The target is a plasmid stabilisation system protein from Cardiobacterium, or possibly one domain of it: MYRIRWRNLATAALEDIAAYIAEDNYYAAMRMVGKIRSATDNMIAFMPWMFPADDNRPDLRICTLARPYLIYYRILEDEYTVEIIDIIHAARGSKR

The starting binder is an antibody Fv: VH: EVQLQQSGAELVKPGASVKLSCTASGFISRLSESHWVKQRPEQGLEWIGRISIKKGNTKYDPKFQGKATITADTSSNTAYLQLSSLTSEDTAVYYCARGFTMSYWGQGTTLTVSS VL: DIVLTQSQKFMSTSVGDRVSVTCKASQNVNFFLAWYQQKPGQSPKALIYSAFLRASGVPDRFTGSGSGTDFTLTISNVQSEDLAEYFCQQNYGFPFTFGGGTKLEIK

Modelled complex:
Amino acid sequence: MYRIRWRNLATAALEDIAAYIAEDNYYAAMRMVGKIRSATDNMIAFMPWMFPADDNRPDLRICTLARPYLIYYRILEDEYTVEIIDIIHAARGSKR
Amino acid sequence: EVQLQQSGAELVKPGASVKLSCTASGFISRLSESHWVKQRPEQGLEWIGRISIKKGNTKYDPKFQGKATITADTSSNTAYLQLSSLTSEDTAVYYCARGFTMSYWGQGTTLTVSS
Amino acid sequence: DIVLTQSQKFMSTSVGDRVSVTCKASQNVNFFLAWYQQKPGQSPKALIYSAFLRASGVPDRFTGSGSGTDFTLTISNVQSEDLAEYFCQQNYGFPFTFGGGTKLEIK
């Protein structure tokens, strides 16, 4: 499995997502954190090539397993590492 | 460099009030959740409360209601802890922590209440 | 209030050993249990959240386990820099509460 490395932007995004959900439901917030971490640690780390590249940035890939959030990552083959770049709400407004 | 910077040490008299500050910079400034934690050597860590920097809504431990007031300034990414009617029991180190999981901590502010 | 009990106040170990710090909650907190490290003279540092998820930059030798009421932080291959106090904290319900701490001493 690939090693997973989190950029500060992605770590901050995860925290912000959790805080937003927790205003209404702490259990739902923690479940979403778990869903995102399962996508990165269990799927992206195992088969990082399974998700499509971004049309505008072909060095980035987009994992859709944690709906409604999109997980942006890149593959550093020389280091056998996946780098989690950002996490963005699919609807939008969340333009990065 | 510290990206979550707290105000300096305070020496105050009983009965006074004090206002401590905690300013986020860099990527930490994106995190809306801000918490305050009290630490005394024999009492360990005590969560005082939290504020949403963006929305201003607060939640407190009932033990600190009336003692502590948490406010924030969104434009400067600063959270504040005001402590009123100070007694020797308020002598402690006060930390701010940022993030839903309290992952980022300031350096702490030592408050000494002495006659 | 949810009380977290760390029955071991002090622990002594050696470099290279494996040590386990325990935390018991007075009621079911599901997986909503975090671990913090505080080195002498320093602020707390997040190690584990959601019982088993390592915070960014935390070495693999730190692992969390448990759910419900019984939780464990395990430090494998203890290093001299692991000299610290370790606290559990629940964020299952308000007010958030901390365990009393476990001081780890390295021989």
């Amino acid at each position: 499995m690939y090693r997973i490395r989190w950029r500060n932007l992605a770590t901050a995004a995860l925290e912000d997502i959790a805080a937003y959900i927790a205003e209404d439901n702490y259990y739902a917030a923690m479940r979403m954190v778990g869903k995102i971490r399962s996508a990165t640690d269990n799927m992206i780390a195992f088969m990082p090539w399974m998700f499509p590249a971004d049309d505008n940035r072909p060095d980035l890939r987009i994992c859709t397993l944690a709906r409604p959030y999109l997980i942006y990552y890149r593959i550093l083959e020389d280091e056998y590492t996946v780098e989690i770049i950002d996490i963005i709400h699919a609807a939008r407004g969340s333009k990065r | 460099e510290v990206q979550l910077q707290q105000s300096g040490a305070e020496l105050v008299k009983p009965g006074a009030s004090v206002k401590l500050s905690c300013t986020a910079s860099g990527f930490i400034s994106r995190l809306s959740e801000s918490h305050w934690v009290k630490q005394r050597p024999e009492q360990g860590l005590e969560w005082i409360g939290r504020i949403s920097i963006k929305k201003g809504n607060t939640k407190y431990d009932p033990k600190f209601q009336g003692k502590a007031t948490i406010t924030a300034d969104t434009s400067s990414n600063t959270a504040y802890l005001q402590l009123s009617s100070l007694t020797s029991e308020d002598t402690a180190v006060y930390y701010c922590a940022r993030g839903f999981t309290m992952s980022y901590w300031g350096q702490g502010t030592t408050l000494t209440v002495s006659s | 209030d949810i009380v977290l009990t760390q029955s071991q106040k002090f622990m002594s170990t050696s470099v290279g050993d494996r040590v386990s710090v325990t935390c018991k909650a007075s009621q079911n907190v599901n997986f909503f249990l975090a671990w913090y490290q505080q080195k002498p003279g320093q602020s707390p540092k997040a190690l584990i959240y959601s019982a088993f998820l390592r915070a960014s930059g935390v070495p693999d030798r730190f692992t969390g386990s448990g759910s419900g009421t019984d939780f464990t932080l395990t430090i494998s291959n203890v290093q001299s820099e692991d000299l610290a106090e370790y606290f559990c904290q629940q964020n299952y319900g308000f007010p958030f509460t901390f365990g009393g701490g476990t001081k780890l001493e390295i021989k």

The site is a mostly helical surface running from Asn8 to Arg37, with Trp6 on a nearby strand. It combines acidic residues (Glu15, Asp16, Glu23, Asp24) with a nonpolar patch (Ala18, Ala19, Ala22, Tyr26, Ala29, Met30, Val33). Binder residues carry H: for the heavy chain or L: for the light, numbered sequentially along each chain; target residues have no prefix. All structures and binding outcomes here are computed predictions, with no measurements behind them. Each trial mutates the working design, the best so far.

Trial 1 makes H:Thr101Ser in CDR-H3, where threonine packs against Glu15 and hydrogen bonds to it through backbone and side chain. Here's the takeaway: predicted binding improves, and the mutation is kept. Serine preserves the hydrogen bonds, and the pose shifts. H:Arg30 gains a salt bridge to Asp16 and H:Ser32 meets Glu23, while H:Phe100 leaves Met30. Dropping the methyl group may let the binder settle more favorably.

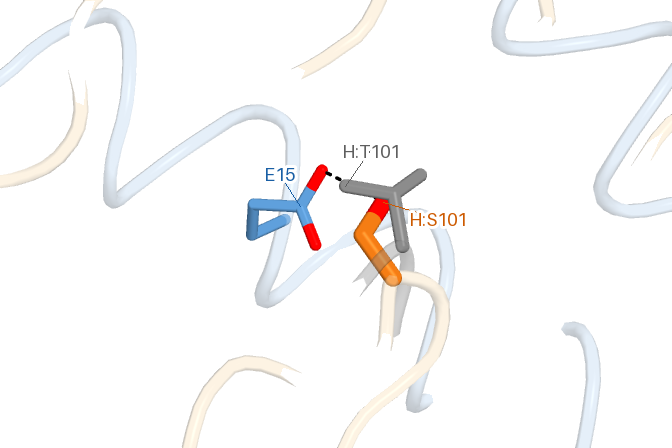
H:Thr101Ser beside Glu15, with the old side chain gray, the new one orange and target residues blue. The close-ups each come from a single predicted structure, whose polar contacts are dashed; the text counts only contacts that most of the models share.

Trial 2 makes H:Glu33Ile in CDR-H1, where glutamate only grazes Ala22. With this mutation, the complex is predicted to form less readily, so glutamate stays. Isoleucine packs on Ala19, but H:Arg30 loses its packing on Asp16, H:Lys54 its salt bridge to Glu23 and L:Phe52 its contact with Trp6. In this setting, those losses may outweigh the nonpolar gain.

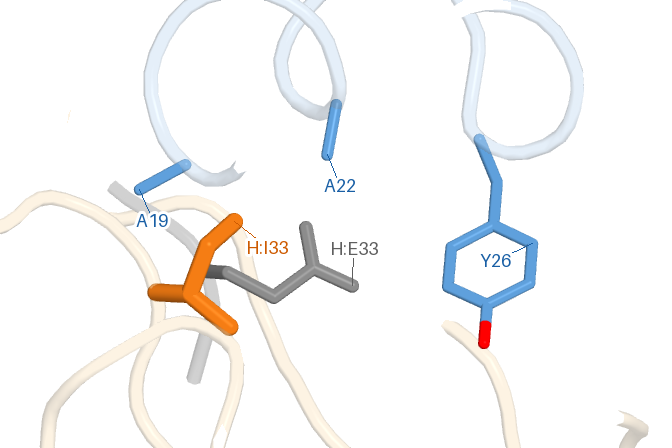
H:Glu33Ile with Ala19, Ala22 and Tyr26.

Trial 3 pairs H:Asn57His in CDR-H2 with L:Phe31Leu in CDR-L1. The asparagine brushes Glu23, and the phenylalanine lies against Val33, Gly34 and Arg37. Should the binder carry both, its predicted affinity falls, and neither is kept. Histidine and H:Ser52 gain hydrogen bonds to Glu23, but leucine finds no steady contact, and the links from H:Arg30 to Asp16 and H:Ser32 to Glu23 disappear. Either mutation could be responsible.

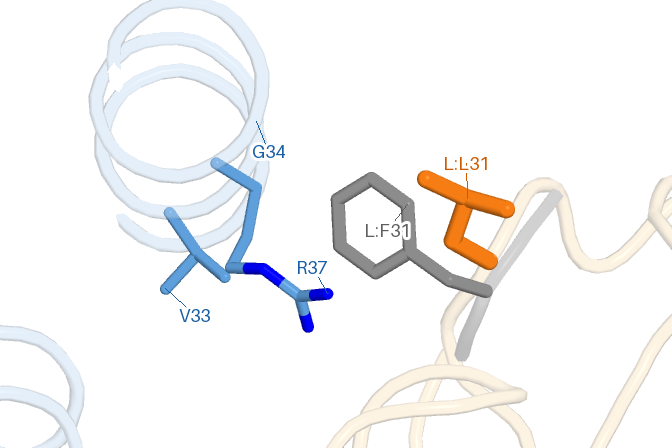
L:Phe31Leu with Val33, Gly34 and Arg37.

Trial 4 makes H:Ser29Tyr in CDR-H1, where serine is in marginal contact with Glu23. The takeaway is that modelled binding deteriorates, so serine stays. Tyrosine has no steady partner, and although L:Phe52 reaches Asp41, H:Arg30 stops packing on Asp16. The ring may unsettle its neighbor while adding nothing itself.

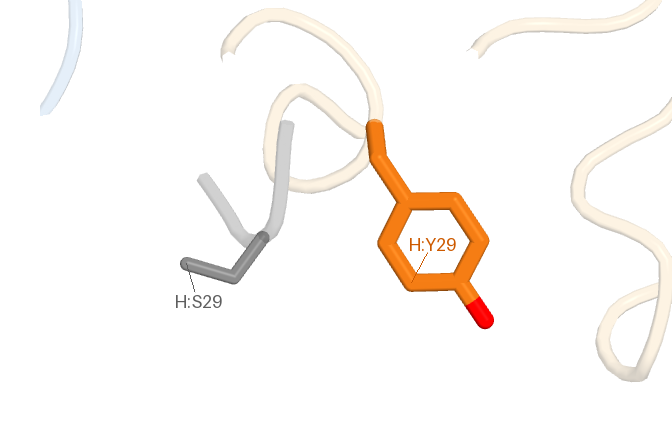
H:Ser29Tyr, with the old binder laid onto the new pose and no target residue close enough to draw.

Trial 5 makes L:Leu53His in CDR-L2, where leucine rests against Trp6. If the binder undergoes this change, the complex is expected to form far less readily, and leucine is retained. The variant has no reliable pose, so its contacts cannot be read. A polar imidazole may be a poor substitute for an aliphatic side chain against the tryptophan ring.

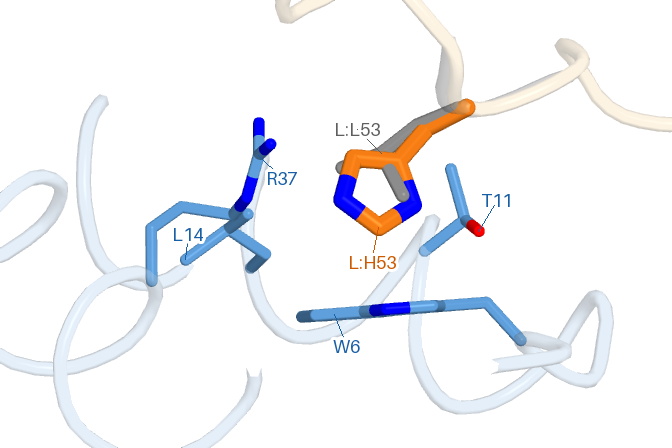
L:Leu53His laid onto the earlier design's pose, with Trp6, Thr11, Leu14 and Arg37.

Trial 6 pairs H:Asn57Tyr with L:Tyr92Phe in CDR-L3. The asparagine skims Glu23, and the light-chain tyrosine packs on Met30. With both in place, predicted affinity rises, and both join the working design. H:Tyr57 lightly touches Glu23 and Asp24, L:Phe92 keeps the Met30 contact, and H:Ser52 now packs on Glu23. Shedding a hydroxyl could suit the nonpolar methionine, but the credit cannot be divided between the mutations.

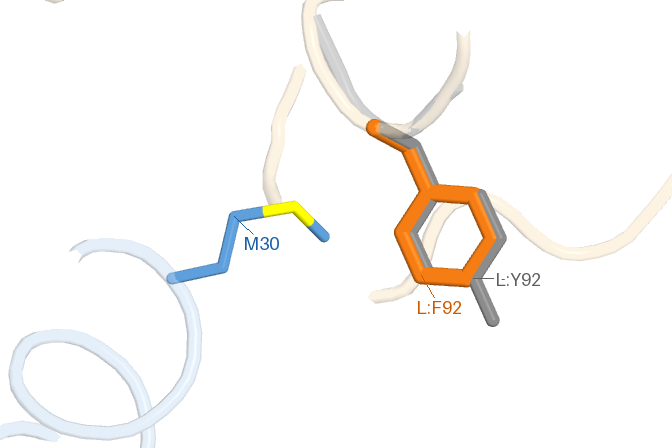
L:Tyr92Phe beside Met30.

Trial 7 applies H:Ser29Tyr to this updated design, where serine has no steady contact with the target. Here's the takeaway: computed binding deteriorates, and the mutation is set aside. Tyrosine makes no steady contact either, and nothing changes elsewhere, so the contacts do not explain the decline.

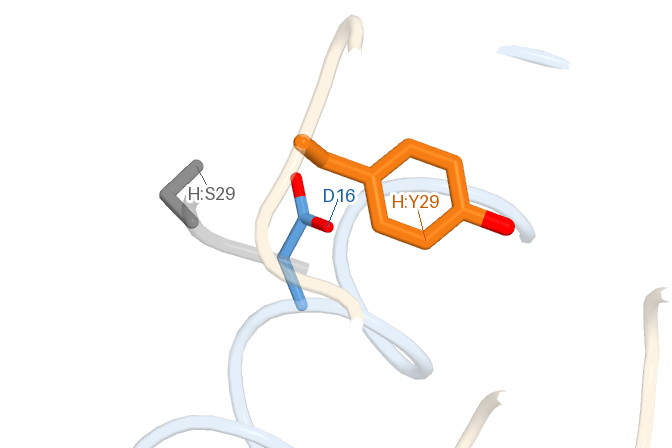
H:Ser29Tyr near Asp16, with the old binder laid onto the new pose.

Trial 8 makes L:Phe52Ser in CDR-L2, where the ring packs against Trp6 and Arg37. After this mutation, the complex is predicted to form more readily, and serine is carried forward. Both the new serine and L:Ser50 hydrogen bond to Arg37, although H:Ser32 loses its hydrogen bond to Glu23. Small hydroxyl side chains probably suit arginine's guanidinium group better than a bulky ring does here.

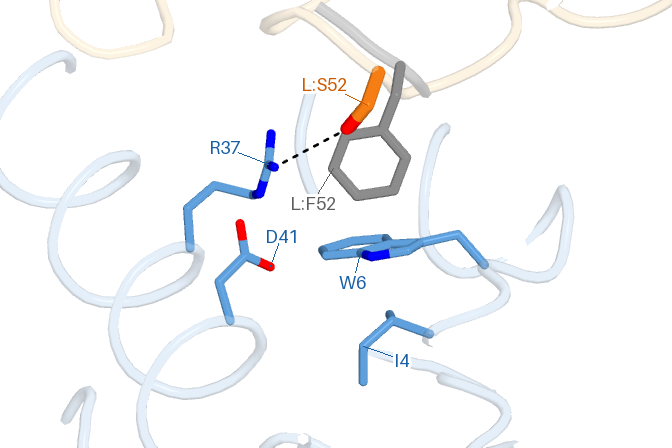
L:Phe52Ser with Ile4, Trp6, Arg37 and Asp41.

Trial 9 tests H:Ser29Tyr with L:Ser52 in place; H:Ser29 still lacks a steady partner. Should the binder carry this tyrosine, its expected affinity falls, so the working design stands. The ring does not engage the target, H:Lys54 loses its salt bridge to Glu23, and H:Phe100 leaves Ala29. Bulk that finds no partner may simply disturb the fit.

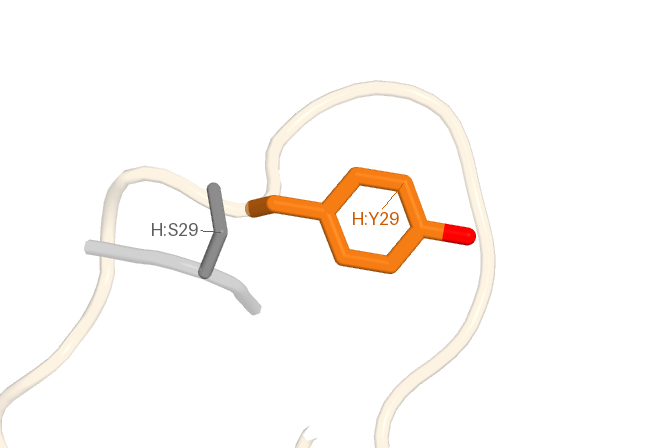
H:Ser29Tyr, with no target residue near enough to draw.

Trial 10 makes L:Tyr49Asp, at a framework position that packs on Thr11 and Glu15. The takeaway is that predicted binding deteriorates sharply, and tyrosine stays. Aspartate gives up that packing and places a negative charge near Glu15. Lost packing and repulsion together probably overwhelm a new backbone hydrogen bond from H:Phe100 to Glu15.

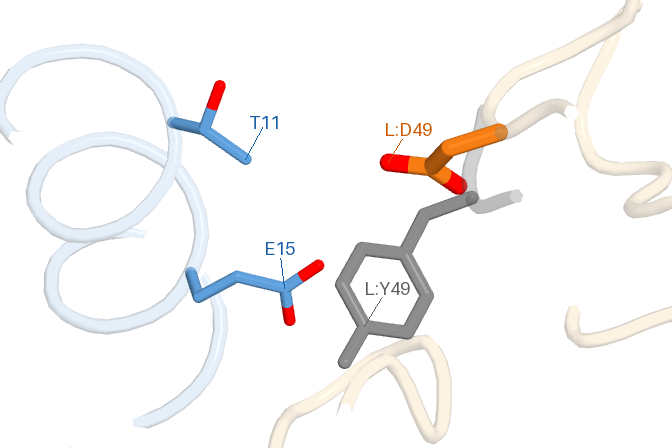
L:Tyr49Asp with Thr11 and Glu15.

Trial 11 pairs H:Arg30Thr in CDR-H1 with L:Phe31Lys. The arginine packs on Asp16, and the phenylalanine covers Val33, Gly34 and Arg37. If the binder undergoes both, the modelled complex forms far less readily, and both are dropped. Threonine only grazes Ala12, lysine has no steady contact, and the pose shifts. H:Phe27 gains Asn8 and Thr11 and the H:Phe100 backbone bonds to Glu15, but contacts with Ala22 and Glu23 are lost. Removing a positive charge near Asp16 and adding one near Arg37 could each be costly.

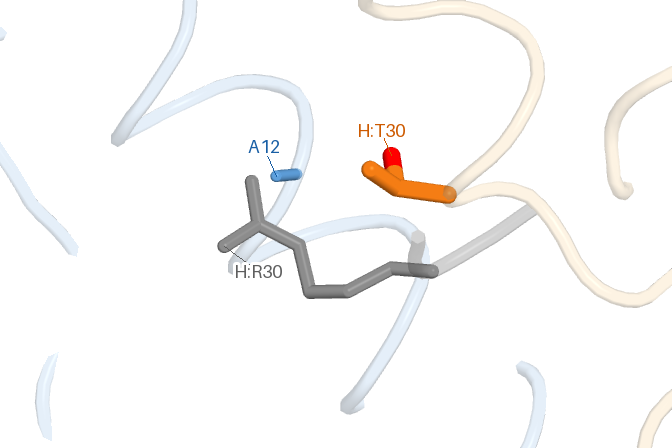
H:Arg30Thr near Ala12, with the old binder laid onto the new pose.

Trial 12 combines H:Ser29Tyr and H:Glu33Ile. The serine has no steady contact, and the glutamate packs on Ala22. With this pair, predicted affinity rises, and both are adopted. Tyrosine now packs on Asp16 and isoleucine on Ala22 and Glu23, although the H:Lys54 salt bridge to Glu23 goes. Removing an acid near Glu23 may help the loop sit where the ring can reach the target. Each mutation fared worse alone, but isoleucine was tested on an earlier design, so their dependence on each other remains an inference.

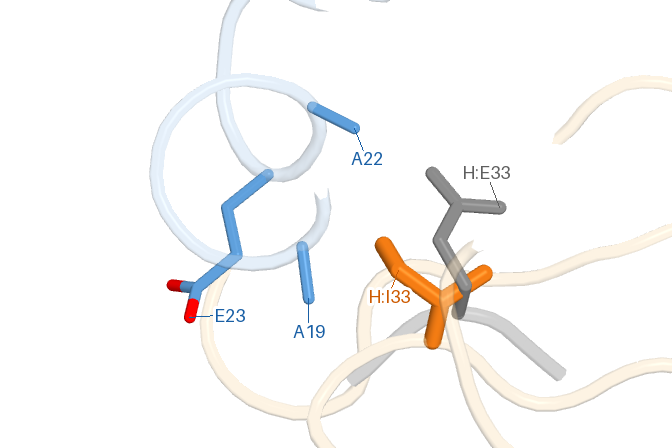
H:Glu33Ile with Ala19, Ala22 and Glu23.

Trial 13 pairs L:Phe32Pro in CDR-L1 with L:Phe94Ile in CDR-L3. The first ring packs on Met30 and Val33, the second on Tyr26. Here's the takeaway: computed binding deteriorates greatly, and both rings are retained. Neither replacement holds a steady contact, hydrogen bonds to Tyr26 rearrange, L:Phe31 leaves Val33 and L:Tyr49 leaves Thr11. The likely cost is lost aromatic coverage of the nonpolar patch, and proline may also distort its loop.

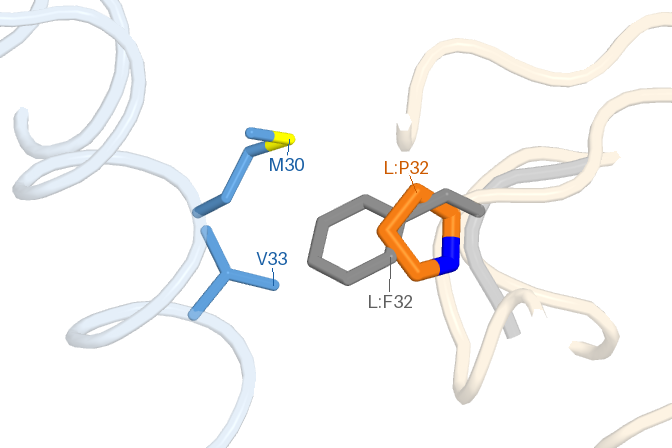
L:Phe32Pro with Met30 and Val33.

Trial 14 pairs L:Phe31Gln with L:Arg54His in CDR-L2. The phenylalanine packs on Val33, Gly34 and Arg37, while the arginine brushes Thr11. With both changes, the complex is predicted to form about as readily, and the working design is unchanged. Glutamine just reaches Arg37, and histidine stays in light contact with Thr11. Unless histidine compensates, L:Phe31 matters less than its packing suggests, which cautions against blaming its loss for trials 3 and 11.

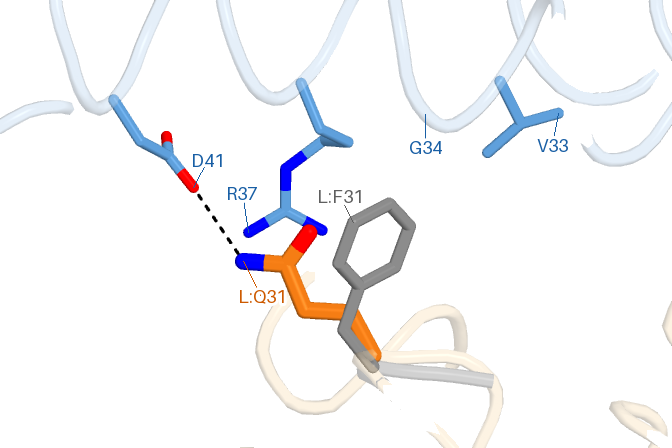
L:Phe31Gln with Val33, Gly34, Arg37 and Asp41.

Trial 15 pairs H:Arg30His with L:Tyr49Arg. The arginine packs against Asp16 and forms a salt bridge with it; the tyrosine lies on Thr11 and Glu15. Should the binder carry both, its modelled affinity falls, and neither is kept. Histidine packs on Asp16 and Tyr20 without the salt bridge. L:Arg49 forms one with Glu15, which also gains hydrogen bonds from H:Phe100 and H:Ser103, but the Thr11 contact goes and H:Lys55 stops packing on Glu23. The gains at Glu15 apparently do not repay these losses, though neither mutation is isolated.

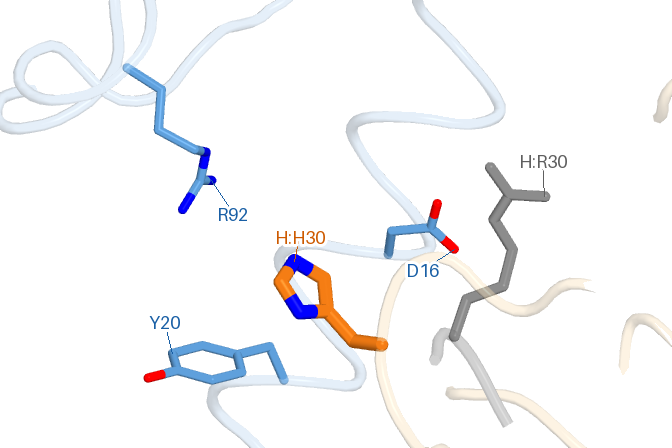
H:Arg30His with Asp16, Tyr20 and Arg92, the old binder laid onto the new pose.

Trial 16 makes H:Ser32Arg in CDR-H1, where serine packs against Glu23 and hydrogen bonds to it. The takeaway is that predicted binding improves, and arginine enters the working design. It keeps the packing and forms a salt bridge with Glu23, with no losses elsewhere. Better charge complementarity is the likely reason.

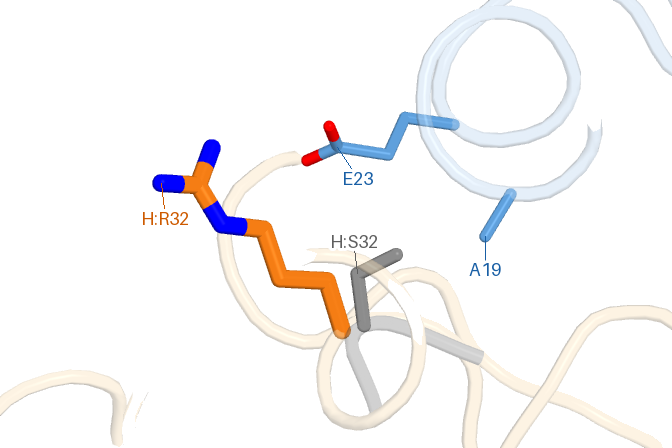
H:Ser32Arg with Ala19 and Glu23.

Trial 17 pairs H:Ile33Leu with L:Phe31Val. The isoleucine packs on Ala19, Ala22 and Glu23, and the phenylalanine on Val33, Gly34 and Arg37. If the binder undergoes both, the complex is expected to form about as readily, so the working design stays. Leucine matches isoleucine's contacts, valine keeps only Arg37, and H:Arg50 loses its hydrogen bond to the Ala22 backbone. Both positions seem to allow some latitude.

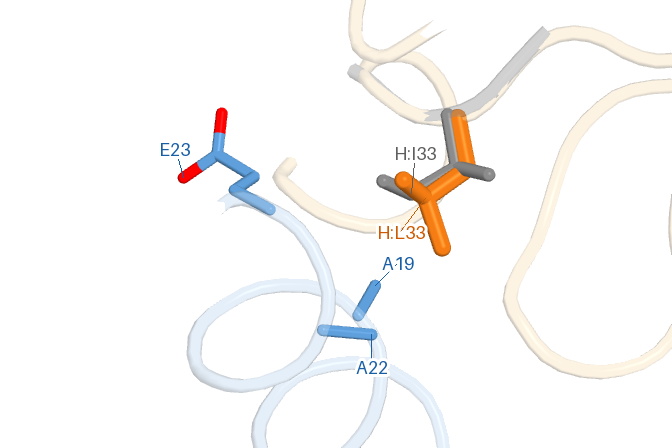
H:Ile33Leu with Ala19, Ala22 and Glu23.

The best design overall comes from trial 16 and carries H:Ser29Tyr, H:Ser32Arg, H:Glu33Ile, H:Asn57Tyr, H:Thr101Ser, L:Phe52Ser and L:Tyr92Phe. It is predicted to bind far better than the starting Fv, through a confidently modelled interface.

Its sequence is: VH: EVQLQQSGAELVKPGASVKLSCTASGFIYRLRISHWVKQRPEQGLEWIGRISIKKGYTKYDPKFQGKATITADTSSNTAYLQLSSLTSEDTAVYYCARGFSMSYWGQGTTLTVSS VL: DIVLTQSQKFMSTSVGDRVSVTCKASQNVNFFLAWYQQKPGQSPKALIYSASLRASGVPDRFTGSGSGTDFTLTISNVQSEDLAEYFCQQNFGFPFTFGGGTKLEIK

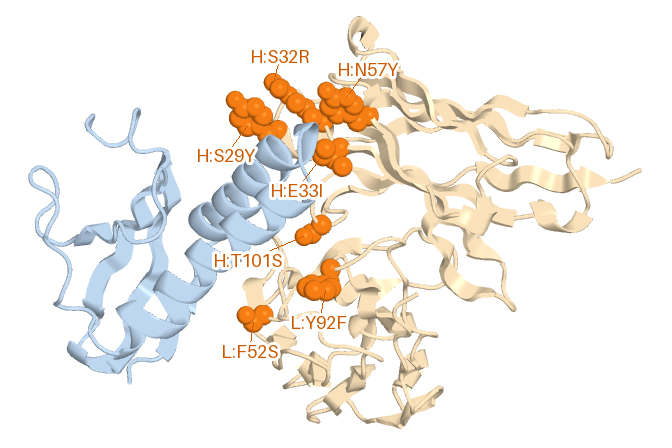
The final complex, with the target pale blue, the binder pale orange and side chains that differ from the start shown as orange spheres.

Against this target, the predictions favor aromatic coverage of the nonpolar patch. H:Phe100 spans Ala18, Ala19, Ala22, Tyr26, Ala29 and Val33, though it was never varied. L:Phe32 and L:Phe92 cover Met30, while L:Phe94 and L:Phe96 meet Tyr26. Nearby, they favor an aliphatic residue at H:33 together with H:Tyr29, which packs on Asp16 and Tyr20. L:Leu53 suits Trp6, and L:Tyr49 suits Thr11 and Glu15.

The charged residues call for matching partners: H:Arg30 for Asp16, H:Arg32 for Glu23 and H:Lys55 for Asp24, with small hydrogen-bonding serines at H:101 for Glu15 and at L:50 and L:52 for Arg37. L:31 appears more forgiving, accepting glutamine or valine in the pairs tested.

The predictions argue against an acid at L:49, histidine at L:53, removing the L:32 and L:94 rings together, and tyrosine at H:29 while glutamate remains at H:33. Both variants that give up H:Arg30 also fare worse, although each carries a second mutation. New salt bridges look most useful when they leave the surrounding packing intact.